Interviewer: An arginine on one of the target's helices sits among tyrosines of our antibody Fv. The target is the molybdopterin synthase sulfur carrier subunit from Acidimicrobiales.

Its sequence is: MPRLLFFAAAREAAGLGAMDVTATTVSEAIGEAVARLPDSFGMVLPSCRVWLNGEPTDGHERCGEADEIAFIPPVSGGSL

The starting Fv is: VH: EVQLVQSGPELKKPGASVKVSCKASGYNIADFVMNWVRQAPGQGLEWMGWIYGDYDVTTYADDFKGRFVFSLDTSVSTAYLQISSLKAEDTAVYYCERINDDNNWGQGTLVTVSS VL: DIQVTQSPSSLSASVGDRVTITCITSTDVDKYLNWYQQKPGKVPKLLISGADTLHPGVPSRFSGSGSGTDFTLTISSLQPEDVATYYCLQYYSILFTFGQGTKVEIK

Folding the sequences together gives this model.
């Protein structure tokens, strides 16, 4: 099962740091999370970057048991 | 104040098509999962599948793959269920339902398929 | 698909009785199980989310418990307005599953 990881404001909105999903595409995995998690997650999600295995994704990729999908909210400030 | 208002009852002959609408208010329809649920006369609730607009994804239970199509029109805040090649066994009340904290059900749409 | 078996199929109880309804899932669904009430001729409504969280506006005589595969809805003191069919729904997997329902009647 793919594993979702939630950071910072996304972790607060989801109410947990990680969860497993049953989906076989990234976009299905996101829908699965939105259905299971509190409304606060669905509200913060549009501002998040979504990464598949450390790489940006638009949701079309397939995913499986070894894959990690990270939800990274925007950071304020510049690079250090 | 989430509200889901569905289209009125339909009487159809076998082989026809029907399109049930579910108009949402009080939230952005694309941001949350919308379930479709069937209830045949005198029977229990049957989950048909869901649609999630932000990533253009739909999921159907096995019994609903093929003739049943979910769609969204976000410009009019409306979800649709289209059923093609109607059969007598499709006679049921069809509900739209938003899952999660602001859960709400449409009032249901009776579709009757009879010769 | 995850199978959900609800029991009993129906029950009849007196006003004031404690009523319990169970749902058993074929695989572990964590706490991702909802309970719904459908009164005769009405649309369903959510009672309990996430196995044990009472939905706002639902009377406190309703409670939910369980995790994994075994779940219980309890009505601590049955009232006449609780005559309804009760359903559980698992939403752990991408394919959701309703239980078959439990019809509750007053003796």
């Amino acid at each position: 099962m793919p594993r979702l990881l939630f950071f910072a404001a996304a972790r607060e909105a989801a109410g947990l740091g990680a969860m497993d999903v049953t989906a076989t595409t990234v976009s299905e995995a996101i829908g699965e999370a939105v259905a299971r998690l509190p409304d606060s997650f669905g509200m913060v999600l549009p501002s998040c970057r979504v990464w598949l295995n450390g790489e940006p994704t638009d949701g079309h990729e397939r995913c499986g048991e070894a894959d990690e999908i990270a939800f990274i909210p925007p950071v304020s400030g510049g690079s250090l | 104040e989430v509200q889901l208002v569905q289209s009125g009852p339909e009487l159809k002959k076998p082989g026809a098509s029907v399109k049930v609408s579910c108009k949402a208010s009080g939230y952005n329809i694309a941001d949350f999962v919308m379930n479709w649920v069937r209830q045949a006369p005198g029977q229990g609730l049957e989950w048909m599948g869901w649609i999630y607009g932000d990533y253009d994804v739909t999921t159907y239970a096995d019994d609903f793959k093929g003739r049943f199509v979910f769609s969204l029109d976000t410009s009019v805040s409306t979800a649709y269920l289209q059923i093609s090649s109607l059969k007598a066994e499709d006679t049921a009340v069809y509900y739209c339902e938003r899952i999660n904290d602001d859960n709400n059900w449409g009032q249901g749409t009776l579709v009757t398929v009879s010769s | 698909d995850i199978q959900v078996t609800q029991s009993p199929s129906s029950l009849s109880a007196s006003v004031g009785d404690r009523v319990t309804i169970t749902c058993i899932t074929s695989t572990d669904v964590d706490k991702y199980l909802n309970w719904y009430q459908q009164k005769p001729g009405k649309v369903p409504k959510l009672l309990i989310s996430g196995a044990d969280t009472l939905h706002p506006g639902v009377p406190s005589r309703f409670s939910g418990s369980g995790s994994g595969t075994d779940f219980t809805l309890t009505i601590s003191s049955l009232q006449p307005e609780d005559v309804a069919t009760y359903y559980c729904l698992q939403y752990y997997s991408i394919l959701f599953t309703f239980g078959q329902g439990t019809k509750v009647e007053i003796k």

How should I read what follows?

Designer: The structures are computed, so every effect on binding is a prediction rather than a measurement. Numbering runs sequentially along each chain, and I call the antibody's residues heavy or light.

Interviewer: Heavy Tyr52, in CDR-H2, rests against target Ile30, Gly31 and Val34. Which should bind more tightly, the Y52R variant or the starting design?

Designer: The starting design, by a wide predicted margin. The variant has no reliable pose. A flexible, charged side chain probably substitutes poorly for a ring on this nonpolar helix face.

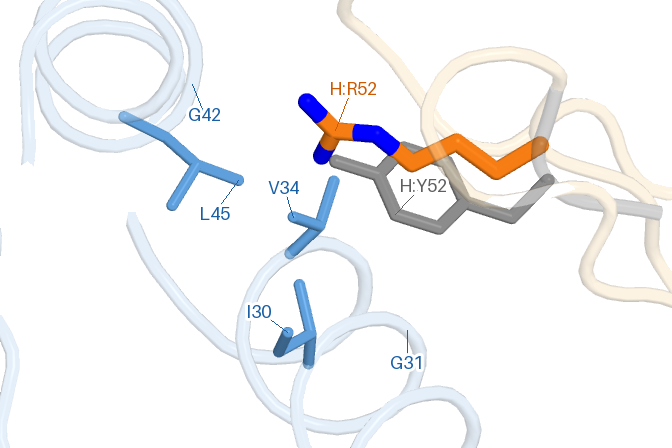
Heavy Y52R near target Ile30, Gly31 and Val34, with the old side chain gray, the new one orange and target residues blue. Dashes in these pictures mark polar contacts in a single prediction; a bond that most other predictions lack is treated as absent in the text.

Interviewer: Heavy Tyr55, in the same loop, touches target Ser27, Ile30, Asp58 and Gly59. What's Y55L likely to do to binding?

Designer: Likely diminish it greatly. No convincing complex emerges, perhaps because leucine lacks the ring's reach and hydroxyl.

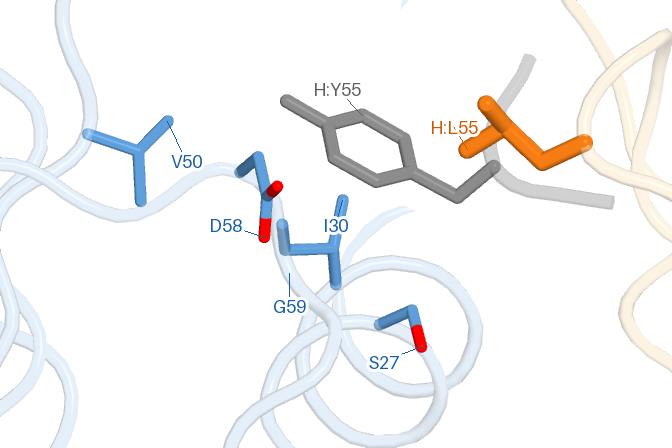
Heavy Y55L, overlaid on the earlier pose, near target Ser27, Ile30, Asp58 and Gly59.

Interviewer: Light Phe96, in CDR-L3, grazes target Ala35. Does the antibody bind better with F96W?

Designer: No, it is predicted to bind about the same. Tryptophan sits more fully against Ala35, but that apparently adds little, so phenylalanine stays.

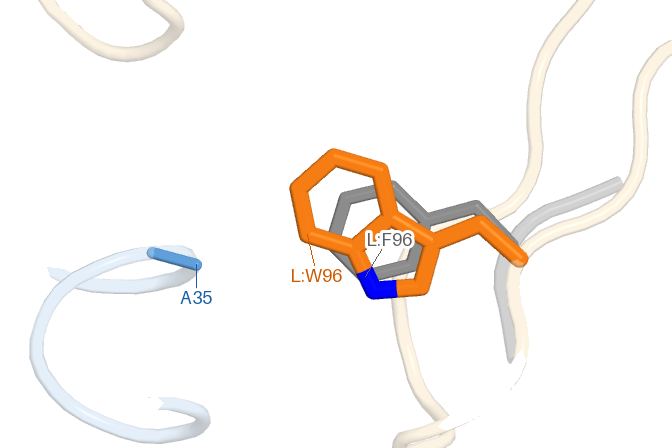
Light F96W beside target Ala35.

Interviewer: Heavy Asp31, in CDR-H1, brushes target Val34 and Gly42. What is the impact of D31N on binding strength?

Designer: Predicted strength increases, making this the best design so far. Asparagine skims the same residues plus target Pro46, which hardly explains the gain. Shedding negative charge may help.

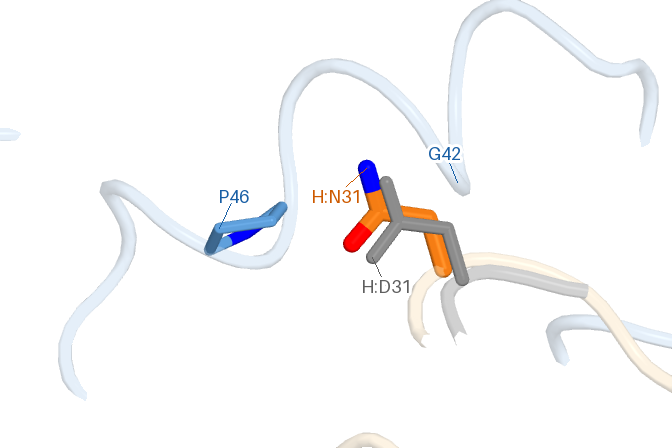
Heavy D31N near target Gly42 and Pro46.

Interviewer: With that carried forward, take light Tyr91 in CDR-L3, which lies against target Arg36. How do you rate Y91W?

Designer: Very harmful, most likely. The binding pose becomes uncertain, and I suspect the larger ring doesn't fit beside the arginine.

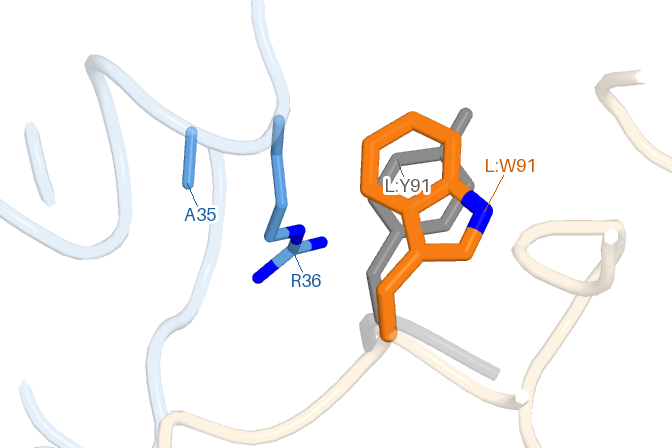
Light Y91W beside target Ala35 and Arg36.

Interviewer: Light Tyr32, in CDR-L1, also leans on target Arg36. What does Y32E do to affinity?

Designer: It sharply reduces predicted affinity, leaving no dependable pose. Glutamate could in principle pair with arginine, but that seems no substitute for an aromatic face.

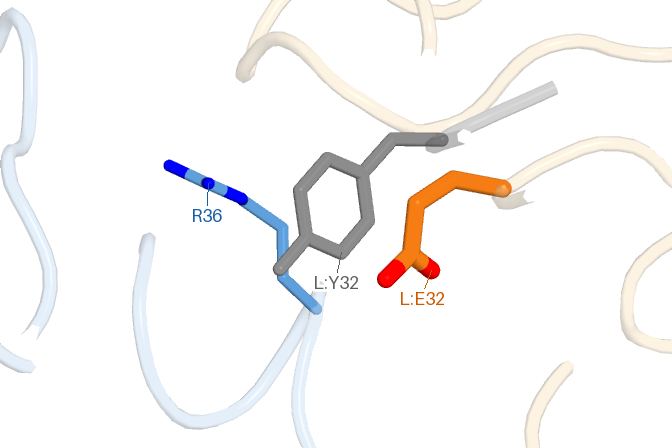
Light Y32E beside target Arg36.

Interviewer: Light Y32M puts methionine in place of that same ring on target Arg36. Which binds more tightly, this variant or the best design so far?

Designer: The best design so far is expected to, by a long way. The variant can't be placed with confidence. With both a charged and a nonpolar replacement failing, the ring itself probably matters.

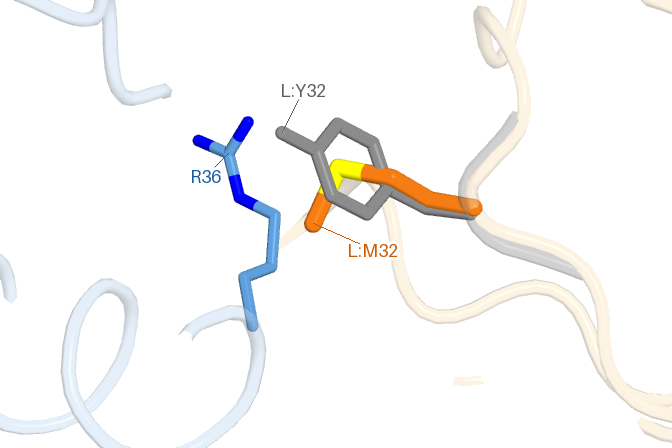
Light Y32M, overlaid on the earlier pose, beside target Arg36.

Interviewer: Light Ser93, in CDR-L3, just reaches target Thr22 and Glu32. What's S93R likely to do?

Designer: Likely weaken binding a great deal. Arginine settles against Thr22, while heavy Asp101 gains contact with target Pro38 and heavy Phe32 loses target Met43. Its bulk or charge may shift the wider interface, though the contacts leave the cause unclear.

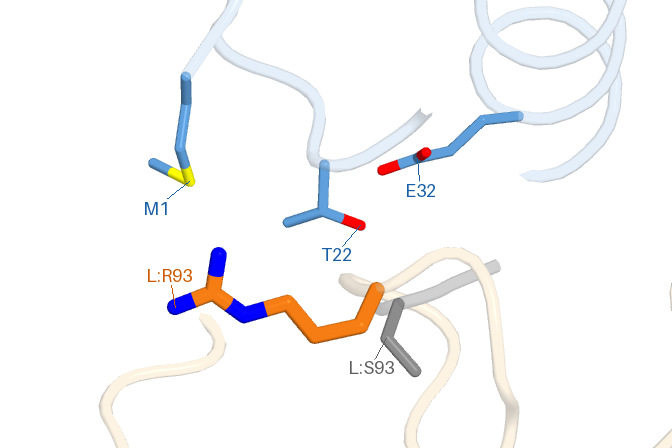
Light S93R near target Met1, Thr22 and Glu32.

Interviewer: Heavy Val57, in CDR-H2, meets target Ser27 and Glu28. Is binding better with V57K?

Designer: No, the prediction is far worse, with no trustworthy pose. Despite the nearby glutamate, this spot may need a compact, nonpolar side chain.

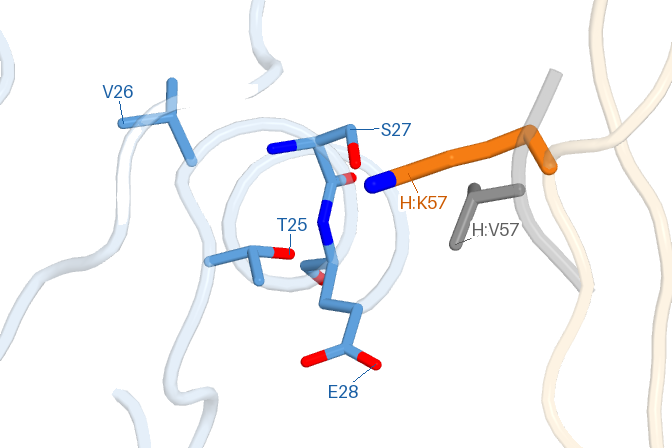
Heavy V57K, overlaid on the earlier pose, near target Ser27 and Glu28.

Interviewer: In the best design so far, heavy Tyr55 contacts target Ser27 and Ile30. How does Y55M affect binding strength?

Designer: Computed strength drops steeply, and the pose is unresolved. Methionine fails as leucine does, suggesting that hydrophobicity alone can't replace this tyrosine.

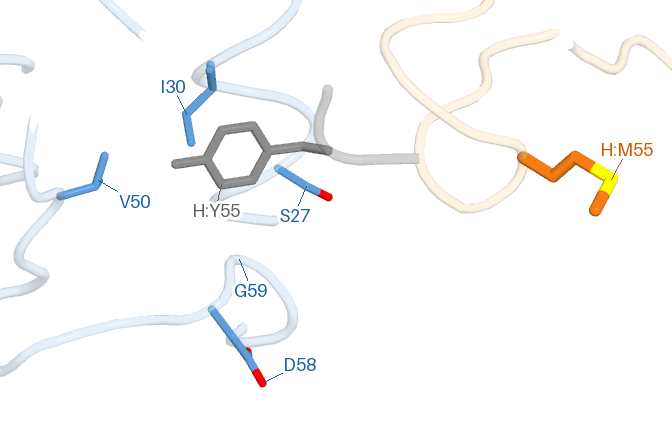
Heavy Y55M, overlaid on the earlier pose, near target Ser27 and Ile30.

Interviewer: Heavy Asp102, in CDR-H3, makes a backbone hydrogen bond to target Asp39, with their negative charges close together. Rate D102K.

Designer: Highly beneficial, most likely, and it joins heavy D31N in the best design so far. Lysine only brushes Asp39, and the hydrogen bond is absent from this model. The gain plausibly comes from exchanging repulsion for a complementary charge.

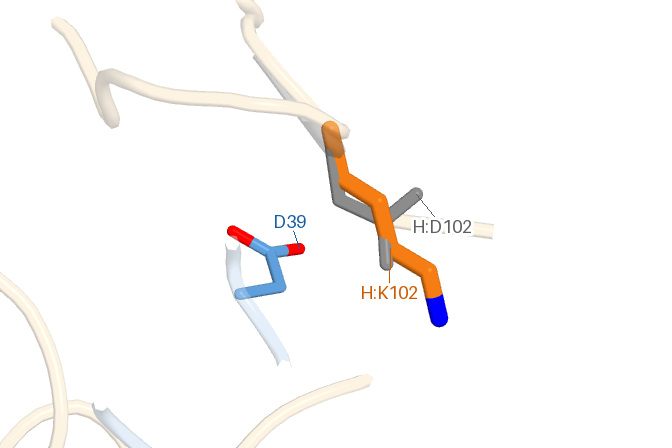
Heavy D102K beside target Asp39.

Interviewer: Light Tyr92, in CDR-L3, touches target Thr22 and Arg36, with a backbone hydrogen bond to the latter. What does Y92W do to affinity?

Designer: It leaves predicted affinity about where it is, so tyrosine stays. Tryptophan keeps the Arg36 interactions and trades Thr22 for target Met1, apparently an even exchange.

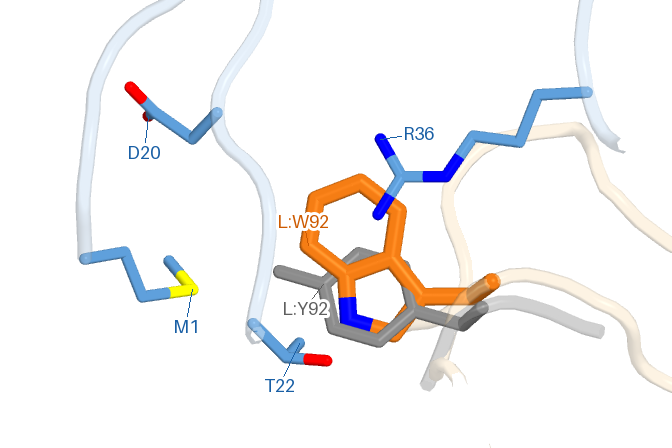
Light Y92W near target Met1, Thr22 and Arg36.

Interviewer: Heavy Phe32, in CDR-H1, covers target Asp39, Gly42 and Met43. Which binds more tightly, F32H or the best design so far?

Designer: The best design so far, according to the prediction. Histidine retains only Asp39, so the smaller, more polar ring probably gives up useful nonpolar contact.

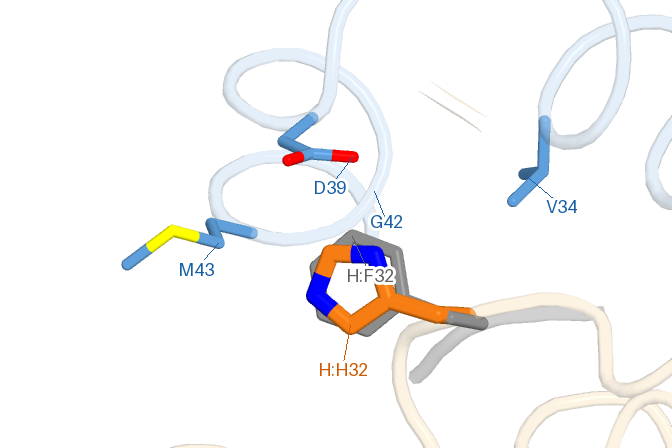
Heavy F32H near target Asp39, Gly42 and Met43.

Interviewer: Back at light Ser93, with its faint contact to target Thr22 and Glu32, what's S93D likely to do?

Designer: Likely nothing much, and serine stays. Aspartate hydrogen-bonds to Thr22, and heavy Lys102 gains a backbone hydrogen bond to target Asp39. The cost of taking a charge out of water may offset those bonds.

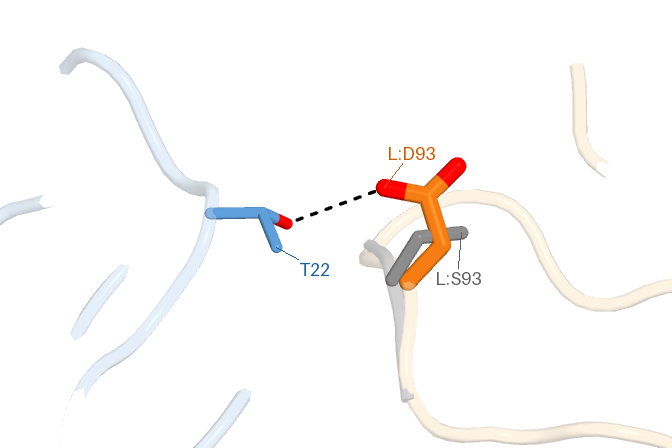
Light S93D beside target Thr22.

Interviewer: Heavy Asp54, in CDR-H2, has only glancing contact with target Pro46. Does the antibody bind better with D54L?

Designer: Yes, it is predicted to, and the replacement is kept. Leucine nestles against target Leu45 and Pro46, and the backbone bond from heavy Lys102 to target Asp39 appears here too. A nonpolar side chain probably suits this patch better than a carboxylate.

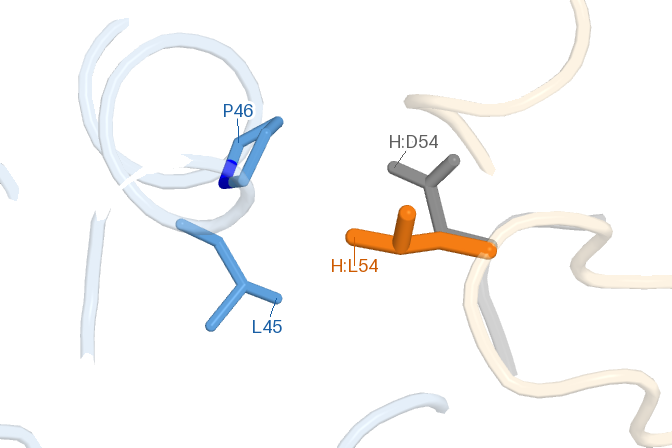
Heavy D54L beside target Leu45 and Pro46.

Interviewer: Which design is best overall?

Designer: The one carrying heavy D31N, D54L and D102K, with the light chain unchanged. Its predicted binding is far better than the start's, and its interface is modelled with confidence.

Its sequence is: VH: EVQLVQSGPELKKPGASVKVSCKASGYNIANFVMNWVRQAPGQGLEWMGWIYGLYDVTTYADDFKGRFVFSLDTSVSTAYLQISSLKAEDTAVYYCERINDKNNWGQGTLVTVSS VL: DIQVTQSPSSLSASVGDRVTITCITSTDVDKYLNWYQQKPGKVPKLLISGADTLHPGVPSRFSGSGSGTDFTLTISSLQPEDVATYYCLQYYSILFTFGQGTKVEIK

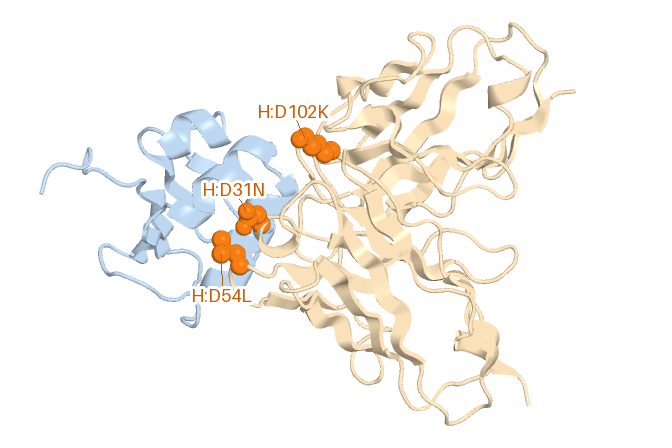
The final complex, with the target pale blue, the antibody pale orange and the side chains of heavy D31N, D54L and D102K as orange spheres.

Interviewer: So what does this target want from a binder?

Designer: The predictions favor aromatic rings around target Arg36: tyrosine at light 32 and 91, and tyrosine or tryptophan at light 92. Along the same helix they favor heavy Tyr52, Tyr55 and the compact Val57. Nonpolar side chains suit the stretch beyond it, with heavy Phe32 on target Met43 and heavy Leu54 on target Leu45 and Pro46.

They also favor a less acidic heavy chain. Every retained replacement removes an aspartate, including neutral asparagine at heavy 31 and lysine at heavy 102, near target Asp39. The models also show heavy Arg98 forming a salt bridge with Asp39, and heavy Asn100 and Asp101 hydrogen-bonding to the target's backbone, though no variant tests these.

They argue against swapping the contacting tyrosines for nonaromatic side chains, and against tryptophan at light 91 or histidine at heavy 32. A nearby opposite charge is not reason enough for a replacement either, since glutamate at light 32, arginine at light 93 and lysine at heavy 57 are all predicted to weaken binding severely.